# Side-chain substitutions in a nanobody against a pyridoxamine 5'-phosphate oxidase family protein

The target was a pyridoxamine 5'-phosphate oxidase family protein from Streptomycetaceae.

Target sequence: MTLRAEHLDRGSALDLLAFARTGRVIYTVAAMPAVWPSRFHVAAGGDVLLQTPADSGLAQAIGGTLVAFEADDVGRSDGTGWCVTLLGRAMVGAEDPATGTVEIRILPESVHGRRFALPAVA

Starting nanobody, numbered sequentially: QVQLQESGGGLVQPGGSLRLSCAASGSSIKGNTVGWYRQAPGKQREPVAISVSEDFLVYAEPVKGRFTISRDNAQNKVYLQMNSLKPEDTAVYYCWLKLKRDYSQSWGQGTQVTVSS

Structure prediction before any mutation:
């Protein structure tokens, strides 16, 4: 039994991001890879927006750097699903004094989407 | 010029069903991405379901198992079958077409769905 992965064009991949509630930022801190899960939104045009505490390791490390972001709908028992990974520069906004959080904006420079489907069973 | 016209909205009790239709003109839906978005009062427009291709259908989590998107390429129509409706499904529902050729998007004017006793 084999699984197939089908690549999606950039437009379709960006459309799929709006169907996920959570994703994860893959970034570098102290020369080590790190992963930060977060809720997020997609702005018109495809930018990824998320909130994090202003004093978090993510907010302290990420500004101006190239990061990856991934969101998906996988883990279905029938092997179907999709995932989207993008690479983009992260921008850190001003702290909201009412909440102590900042907005992180990831500007997608490359976007890769894949769908999964069950292969035909012999 | 692409035009989309929704129909089939209305008032329905919780647990009821509605079928929305969207007639497209000015372009074929075949080979293109079509779908449905909705906007409740005071909220941002959100995706409900899209058909990326005839065999790649994607649903928002709140509607999985209850809503079904389908299309009729020959009649150039898109449908949304909505079952087990809940008050939180109350919104204006918009038909959406995205051309794969140039990524241009077209929206319908919307049809109101109200789920209330």
């Amino acid at each position: 039994m084999t699984l197939r992965a089908e690549h999606l064009d950039r437009g379709s991949a960006l459309d799929l991001l709006a169907f996920a509630r959570t994703g994860r930022v893959i970034y570098t801190v102290a020369a080590m890879p790190a992963v930060w899960p977060s809720r997020f939104h997609v702005a018109a045009g495809g930018d990824v927006l998320l909130q994090t505490p202003a004093d978090s390791g993510l907010a302290q490390a990420i500004g101006g750097t190239l990061v990856a972001f991934e969101a998906d709908d996988v883990g279905r028992s029938d092997g179907t699903g999709w995932c989207v990974t993008l690479l983009g520069r992260a921008m850190v906004g001003a702290e909201d004094p009412a909440t102590g959080t900042v907005e992180i904006r990831i500007l997608p420079e490359s976007v890769h989407g894949r769908r999964f489907a069950l292969p035909a069973v012999a | 010029q692409v035009q989309l016209q929704e129909s089939g909205g209305g008032l329905v009790q919780p647990g009821g069903s509605l079928r929305l239709s969207c007639a497209a003109s000015g372009s074929s839906i075949k080979g293109n991405t079509v779908g449905w978005y909705r906007q409740a009062p005071g909220k941002q427009r959100e995706p409900v379901a899209i058909s990326v291709s005839e065999d790649f259908l994607v649903y928002a989590e709140p509607v999985k198992g209850r809503f079904t998107i389908s299309r009729d390429n020959a009649q150039n129509k898109v449908y949304l079958q909505m079952n087990s409706l809940k008050p939180e499904d109350t919104a204006v529902y918009y038909c959406w077409l995205k051309l794969k050729r140039d990524y241009s998007q077209s929206w319908g004017q919307g049809t109101q769905v109200t789920v209330s006793s």

All structures and binding effects described here, however plausible, were computed rather than measured.

## Trial 1: Val58→Ile

Val58, in the binder's CDR2, packed against Leu16 and Phe19 on a target helix. Given Val58→Ile, the model expected diminished binding, so the starting design remained the parent, the best design so far. Isoleucine touched the same residues, leaving the loss unexplained.

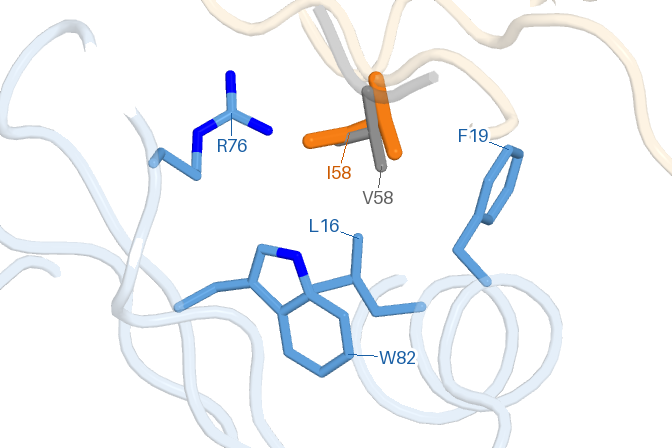
Val58→Ile near Leu16 and Phe19, with the old side chain gray, the new one orange and target residues blue. Each close-up shows one of several predicted models, with close polar atoms joined by dashes; only those that persist from model to model count as bonds in the text.

## Trial 2: Tyr103→Glu

In CDR3, Tyr103 grazed the target's Asp9 and Gly11. Tyr103→Glu was predicted to improve binding and was carried forward. Glutamate only brushed Gly11, so the modelled contacts offered no clear reason for the gain.

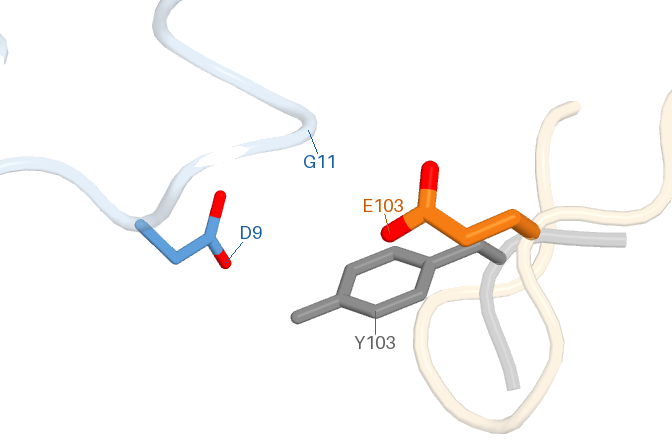
Tyr103→Glu with the target's Asp9 and Gly11.

## Trial 3: Ile50→Thr and Phe56→Ser

In CDR2, Ile50 rested on the target's Phe19, while Phe56 lay against Leu8, Leu16, Trp82 and Arg115. Built from the parent, the Ile50→Thr, Phe56→Ser variant was predicted to be a far weaker binder and was dropped. It could not be placed reliably on the target. Small polar side chains probably covered this hydrophobic patch poorly, though neither substitution could be blamed individually.

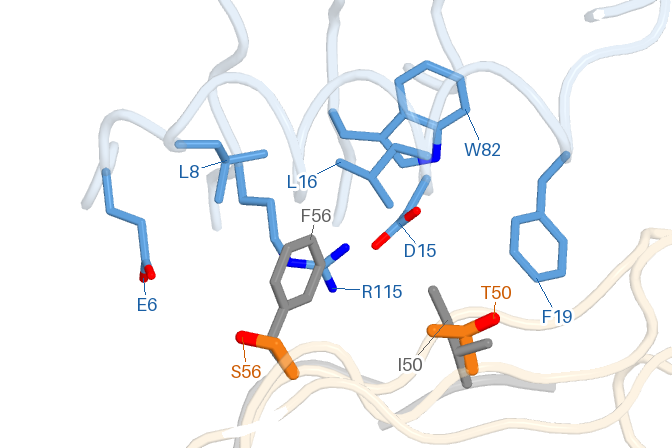
Ile50→Thr and Phe56→Ser with the target's Leu8, Leu16, Phe19, Trp82 and Arg115.

## Trial 4: Lys98→Leu

Lys98, in CDR3, formed a salt bridge with the target's Asp15 and a hydrogen bond to the Gly11 backbone. With Lys98→Leu, predicted affinity fell sharply, and the parent stood. No dependable binding geometry emerged, plausibly because leucine can supply neither a charge nor a side-chain hydrogen bond.

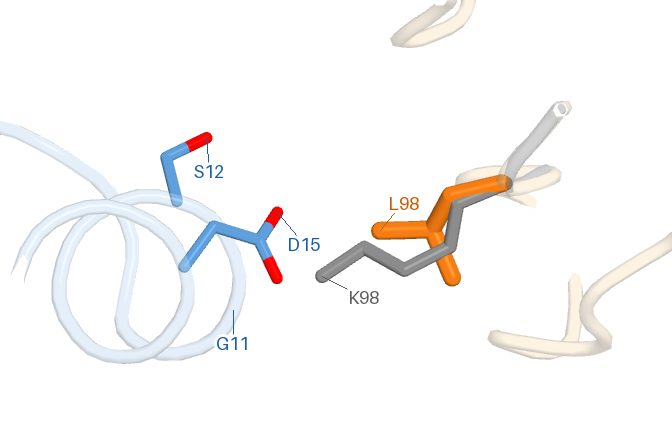
Lys98→Leu, laid onto the parent's pose, with the target's Gly11, Ser12 and Asp15.

## Trial 5: Glu103→Leu

The binder's Glu103 made only glancing contact with the target's Gly11. Given Glu103→Leu, the model expected poorer binding, so glutamate stayed. Leucine found no lasting partner. So faint a lost contact explained little, although glutamate's charge may have mattered.

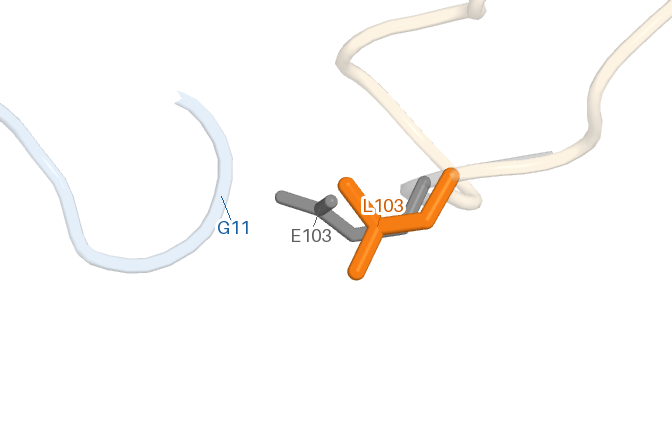
Glu103→Leu beside the target's Gly11.

## Trial 6: Asp102→Asn

Asp102, also in CDR3, had no persistent contact with the target. Asp102→Asn had essentially no effect on predicted binding and was not kept. Asparagine likewise stayed clear of the target, suggesting that this charge contributed little.

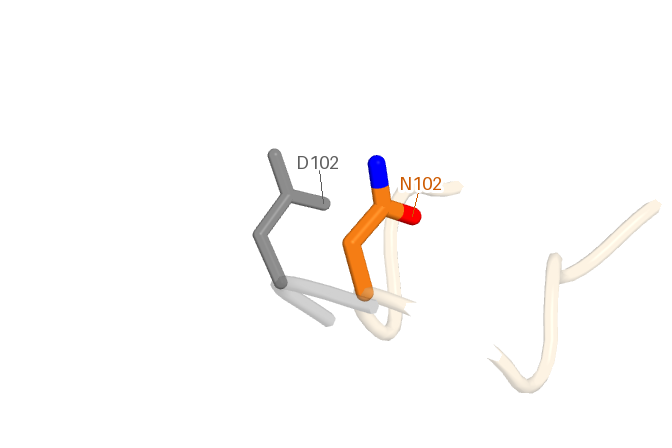
Asp102→Asn, with no target residue close enough to be drawn.

## Trial 7: Phe56→Ile

The binder's Phe56 spanned the target's Leu8, Leu16, Trp82 and Arg115. The Phe56→Ile variant was modelled as a much weaker binder than the parent and was discarded. Isoleucine kept Leu8 and Arg115 but lost Leu16 and Trp82. Binder residues Ile50 and Val52 gained packing, while Pro47, Asp55 and Ala60 gave up contacts. Hydrophobicity alone apparently could not replace a broad, flat ring.

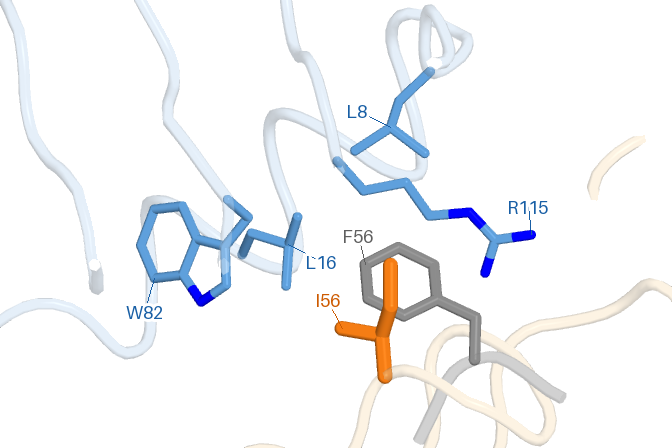
Phe56→Ile with the target's Leu8, Leu16, Trp82 and Arg115.

## Trial 8: Lys98→Asn

The parent's Lys98 engaged both the target's Asp15 and its Gly11 backbone. When the binder was modified by Lys98→Asn, its computed affinity dropped steeply, so lysine was retained. Asparagine hydrogen-bonded to Asp15, and the binder's Lys100 gained packing on Asp9, but the salt bridge and backbone bond disappeared. A short, neutral side chain seemed a poor replacement for a long, positive one.

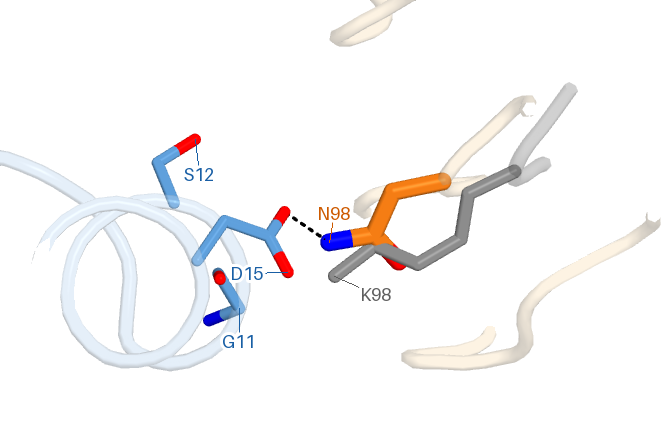
Lys98→Asn with the target's Gly11, Ser12 and Asp15.

## Trial 9: Thr33→Asp and Asp55→Thr

Thr33, in CDR1, skimmed the target's Asp15. Asp55, in CDR2, held the target's Arg115 through a salt bridge and a backbone hydrogen bond. Given Thr33→Asp and Asp55→Thr, the model expected greatly diminished binding, and neither was kept. Asp33 hydrogen-bonded to Ser12 but brought a negative charge near Asp15, while Thr55 preserved only the backbone bond. Repulsion, the lost salt bridge or both could have been responsible.

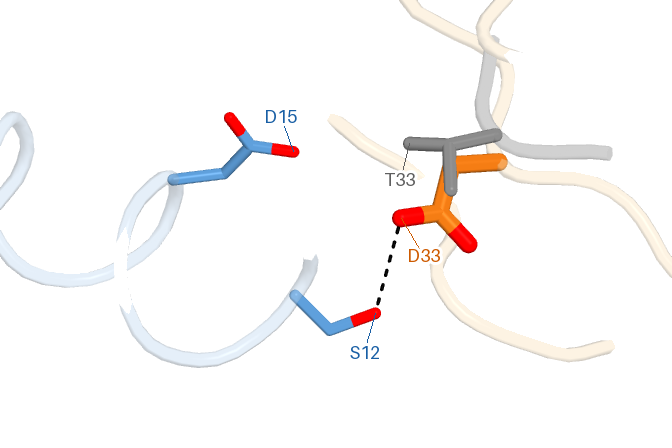
Thr33→Asp with the target's Ser12 and Asp15.

## Trial 10: Val58→Arg and Lys98→Asp

The binder's Val58 sat on the target's Leu16 and Phe19, and its Lys98 bonded to Asp15 and Gly11. Together, Val58→Arg and Lys98→Asp severely weakened predicted binding, leaving the parent in place. The complex had no trustworthy arrangement. Aspartate would probably repel Asp15, and arginine would bring charge to a hydrophobic surface, but these effects were not separated.

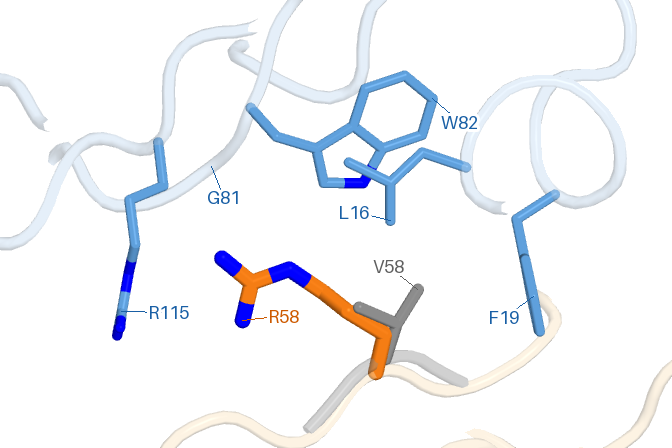
Val58→Arg, laid onto the parent's pose, with the target's Leu16, Phe19 and Trp82.

## Trial 11: Thr33→Tyr

The binder's Thr33 lay just within reach of the target's Asp15. Set against the parent, the Thr33→Tyr variant was predicted to be by far the weaker binder and was rejected. Its placement was too uncertain for contacts to explain this, though the ring may have been too bulky.

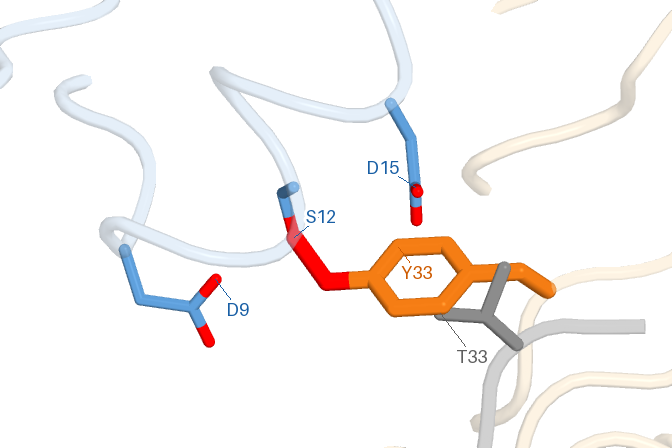
Thr33→Tyr with the target's Asp9, Ser12 and Asp15.

## Trial 12: Val52→Pro and Val58→Ala

In CDR2, Val52 lightly touched the target's Ser12, and Val58 packed against Leu16 and Phe19. With Val52→Pro and Val58→Ala, predicted affinity held about steady, and the parent was unchanged. Proline still grazed Ser12, while alanine only skimmed Leu16, Phe19 and Trp82. The binder's Ala60 lost Phe19, but its Ile50 gained Asp15, so small changes may have cancelled.

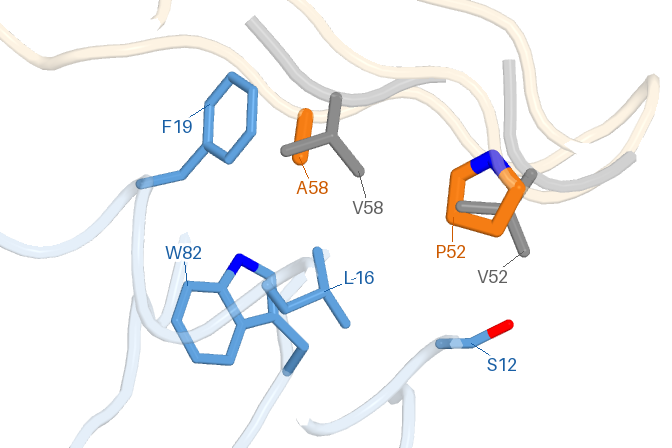
Val52→Pro and Val58→Ala with the target's Ser12, Leu16, Phe19 and Trp82.

## Trial 13: Trp96→Gln

Trp96, in CDR3, leaned on the target's Asp15. Given Trp96→Gln, the model expected much poorer binding, so tryptophan stayed. Glutamine made no stable target contact, and probably cost the binder this packing without offering anything in exchange.

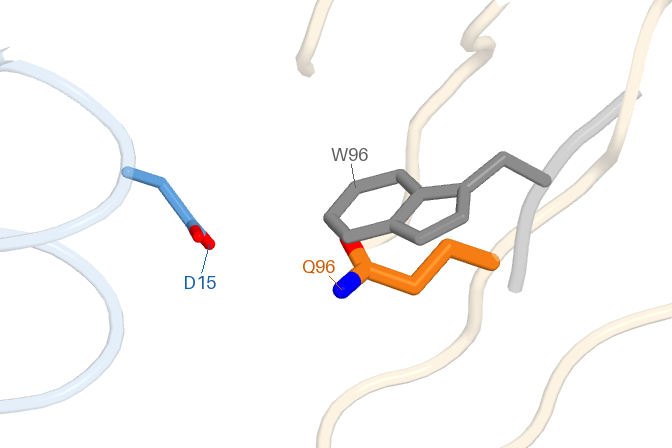
Trp96→Gln beside the target's Asp15.

## Trial 14: Lys98→Arg

The binder's Lys98 still paired with the target's Asp15 and hydrogen-bonded to Gly11. Lys98→Arg improved predicted binding, and the variant became the parent. Arginine lost the hydrogen bond but kept the salt bridge and packed against both residues. Its broad guanidinium group likely added surface contact while preserving the positive charge that leucine, asparagine and aspartate lacked.

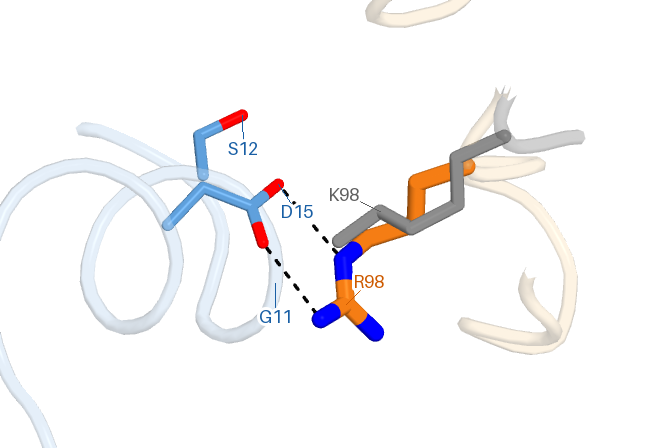
Lys98→Arg with the target's Gly11, Ser12 and Asp15.

## Trial 15: Phe56→Leu

The binder's Phe56 linked the target's Leu8 and Leu16 with Trp82 and Arg115. Built from the new parent, the Phe56→Leu variant was the weaker binder in the prediction and was set aside. Leucine reached only Trp82 and Arg115. Despite new contacts from Thr33, Val52 and Ser53, the binder lost Asp55's backbone bond to Arg115 and framework Lys64's salt bridge to Asp73. Like isoleucine, leucine seemed unable to cover the whole patch.

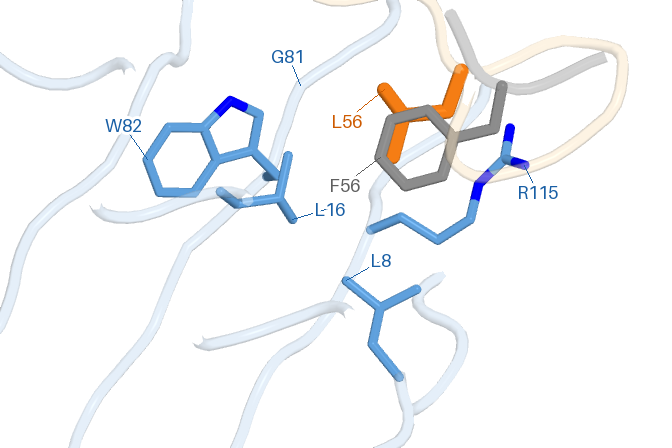
Phe56→Leu with the target's Leu8, Leu16, Trp82 and Arg115.

## Trial 16: Tyr59→Asp

Tyr59, in CDR2, made marginal contact with the target's Phe19. Once the binder carried Tyr59→Asp, its predicted affinity fell, and tyrosine was kept. Aspartate touched Phe19 just as lightly, so the contacts did not account for the decline.

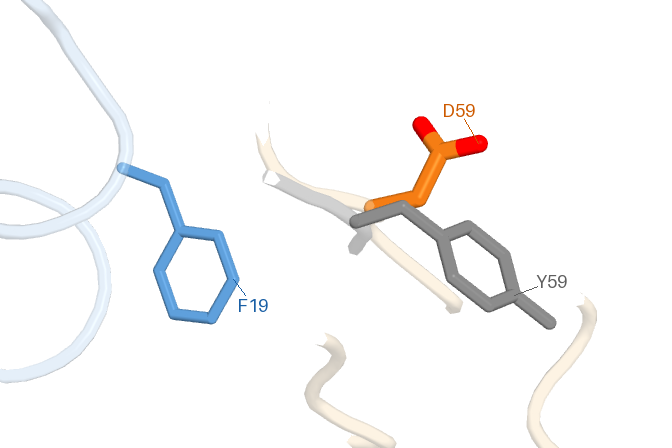
Tyr59→Asp beside the target's Phe19.

## Trial 17: Val58→Ala

The binder's Val58 was seated on the target's Leu16 and Phe19. Given Val58→Ala alone, the model expected diminished binding, and the parent stood. Alanine merely brushed Leu16, Phe19, Arg76 and Trp82. The binder's Val52 gained Leu16, but its Ala60 lost Phe19. Reduced packing was the likely cause. The neutral result in trial 12 had involved both Pro52 and a different parent, either of which might have masked that cost.

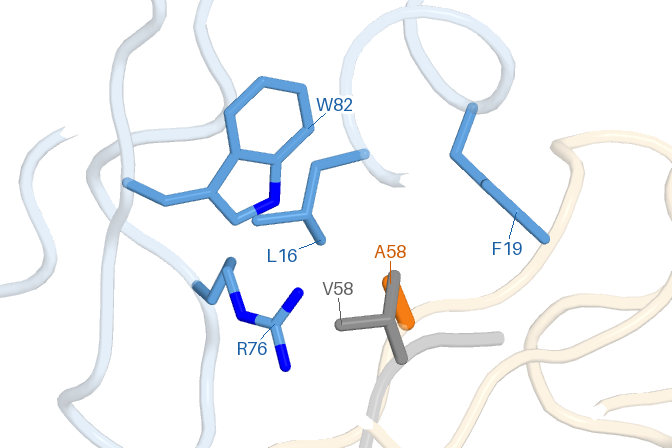
Val58→Ala with the target's Leu16, Phe19, Arg76 and Trp82.

## Trial 18: Val58→Tyr and Trp96→Lys

The binder's Val58 contacted the target's Leu16 and Phe19, and its Trp96 rested on Asp15. Val58→Tyr with Trp96→Lys strengthened predicted binding, and both were kept. Tyrosine retained valine's partners, reached Trp82 and Asp73 on the target's strands, and hydrogen-bonded to Asp73. Lys96 formed a salt bridge with Asp15, which neutral glutamine could not do. Elsewhere in the binder, Thr33 bonded to Ser12 and Val52 packed on Ser12 and Leu16, while Lys64 lost its bridge to Asp73. Wider packing and charge pairing may both have helped, but neither substitution was tested alone.

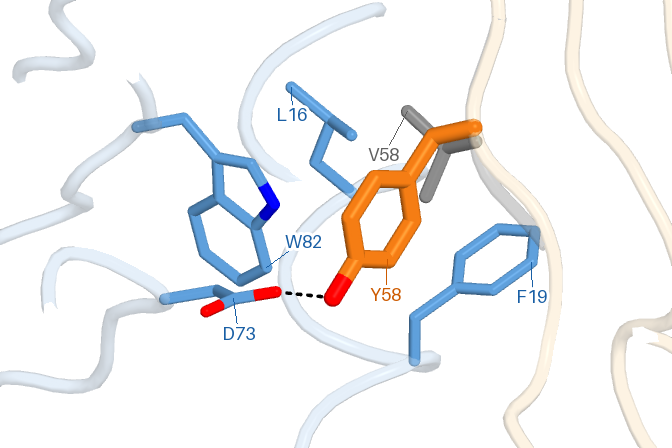
Val58→Tyr with the target's Leu16, Phe19, Asp73 and Trp82.

## The final design

The best design combined Val58→Tyr, Trp96→Lys, Lys98→Arg and Tyr103→Glu. It had a confidently modelled interface and was predicted to bind far better than the starting nanobody.

Final sequence: QVQLQESGGGLVQPGGSLRLSCAASGSSIKGNTVGWYRQAPGKQREPVAISVSEDFLYYAEPVKGRFTISRDNAQNKVYLQMNSLKPEDTAVYYCKLRLKRDESQSWGQGTQVTVSS

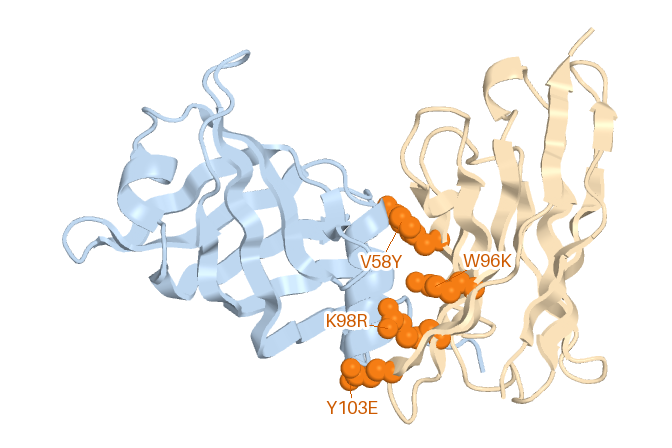
The final complex, with the target pale blue, the binder pale orange and the side chains that differ from the start as orange spheres.

## What this target wants from a binder

The predictions favored broad coverage of the hydrophobic patch around the target's Leu16, Phe19 and Trp82. Binder position 56 did best with phenylalanine, supported by Pro47, Ile50 and Ala60 against Phe19. Position 58 accommodated tyrosine, introduced alongside Lys96, whereas isoleucine or alanine alone fared worse than valine.

They also favored complementary charges. The target's Asp15 was best met by arginine at binder position 98, joined by lysine at 96. In the final model, the binder's Asp55, Lys100 and Glu103 formed salt bridges with the target's Arg115, Asp9 and Arg10, respectively. That last pairing may explain the earlier preference for glutamate.

The predictions argued against smaller side chains at binder position 56, loss of positive charge at 98, glutamine at 96, tyrosine at 33 and aspartate at 59. Acidic residues near the target's Asp15 also looked unfavorable, although they were tried only alongside other substitutions.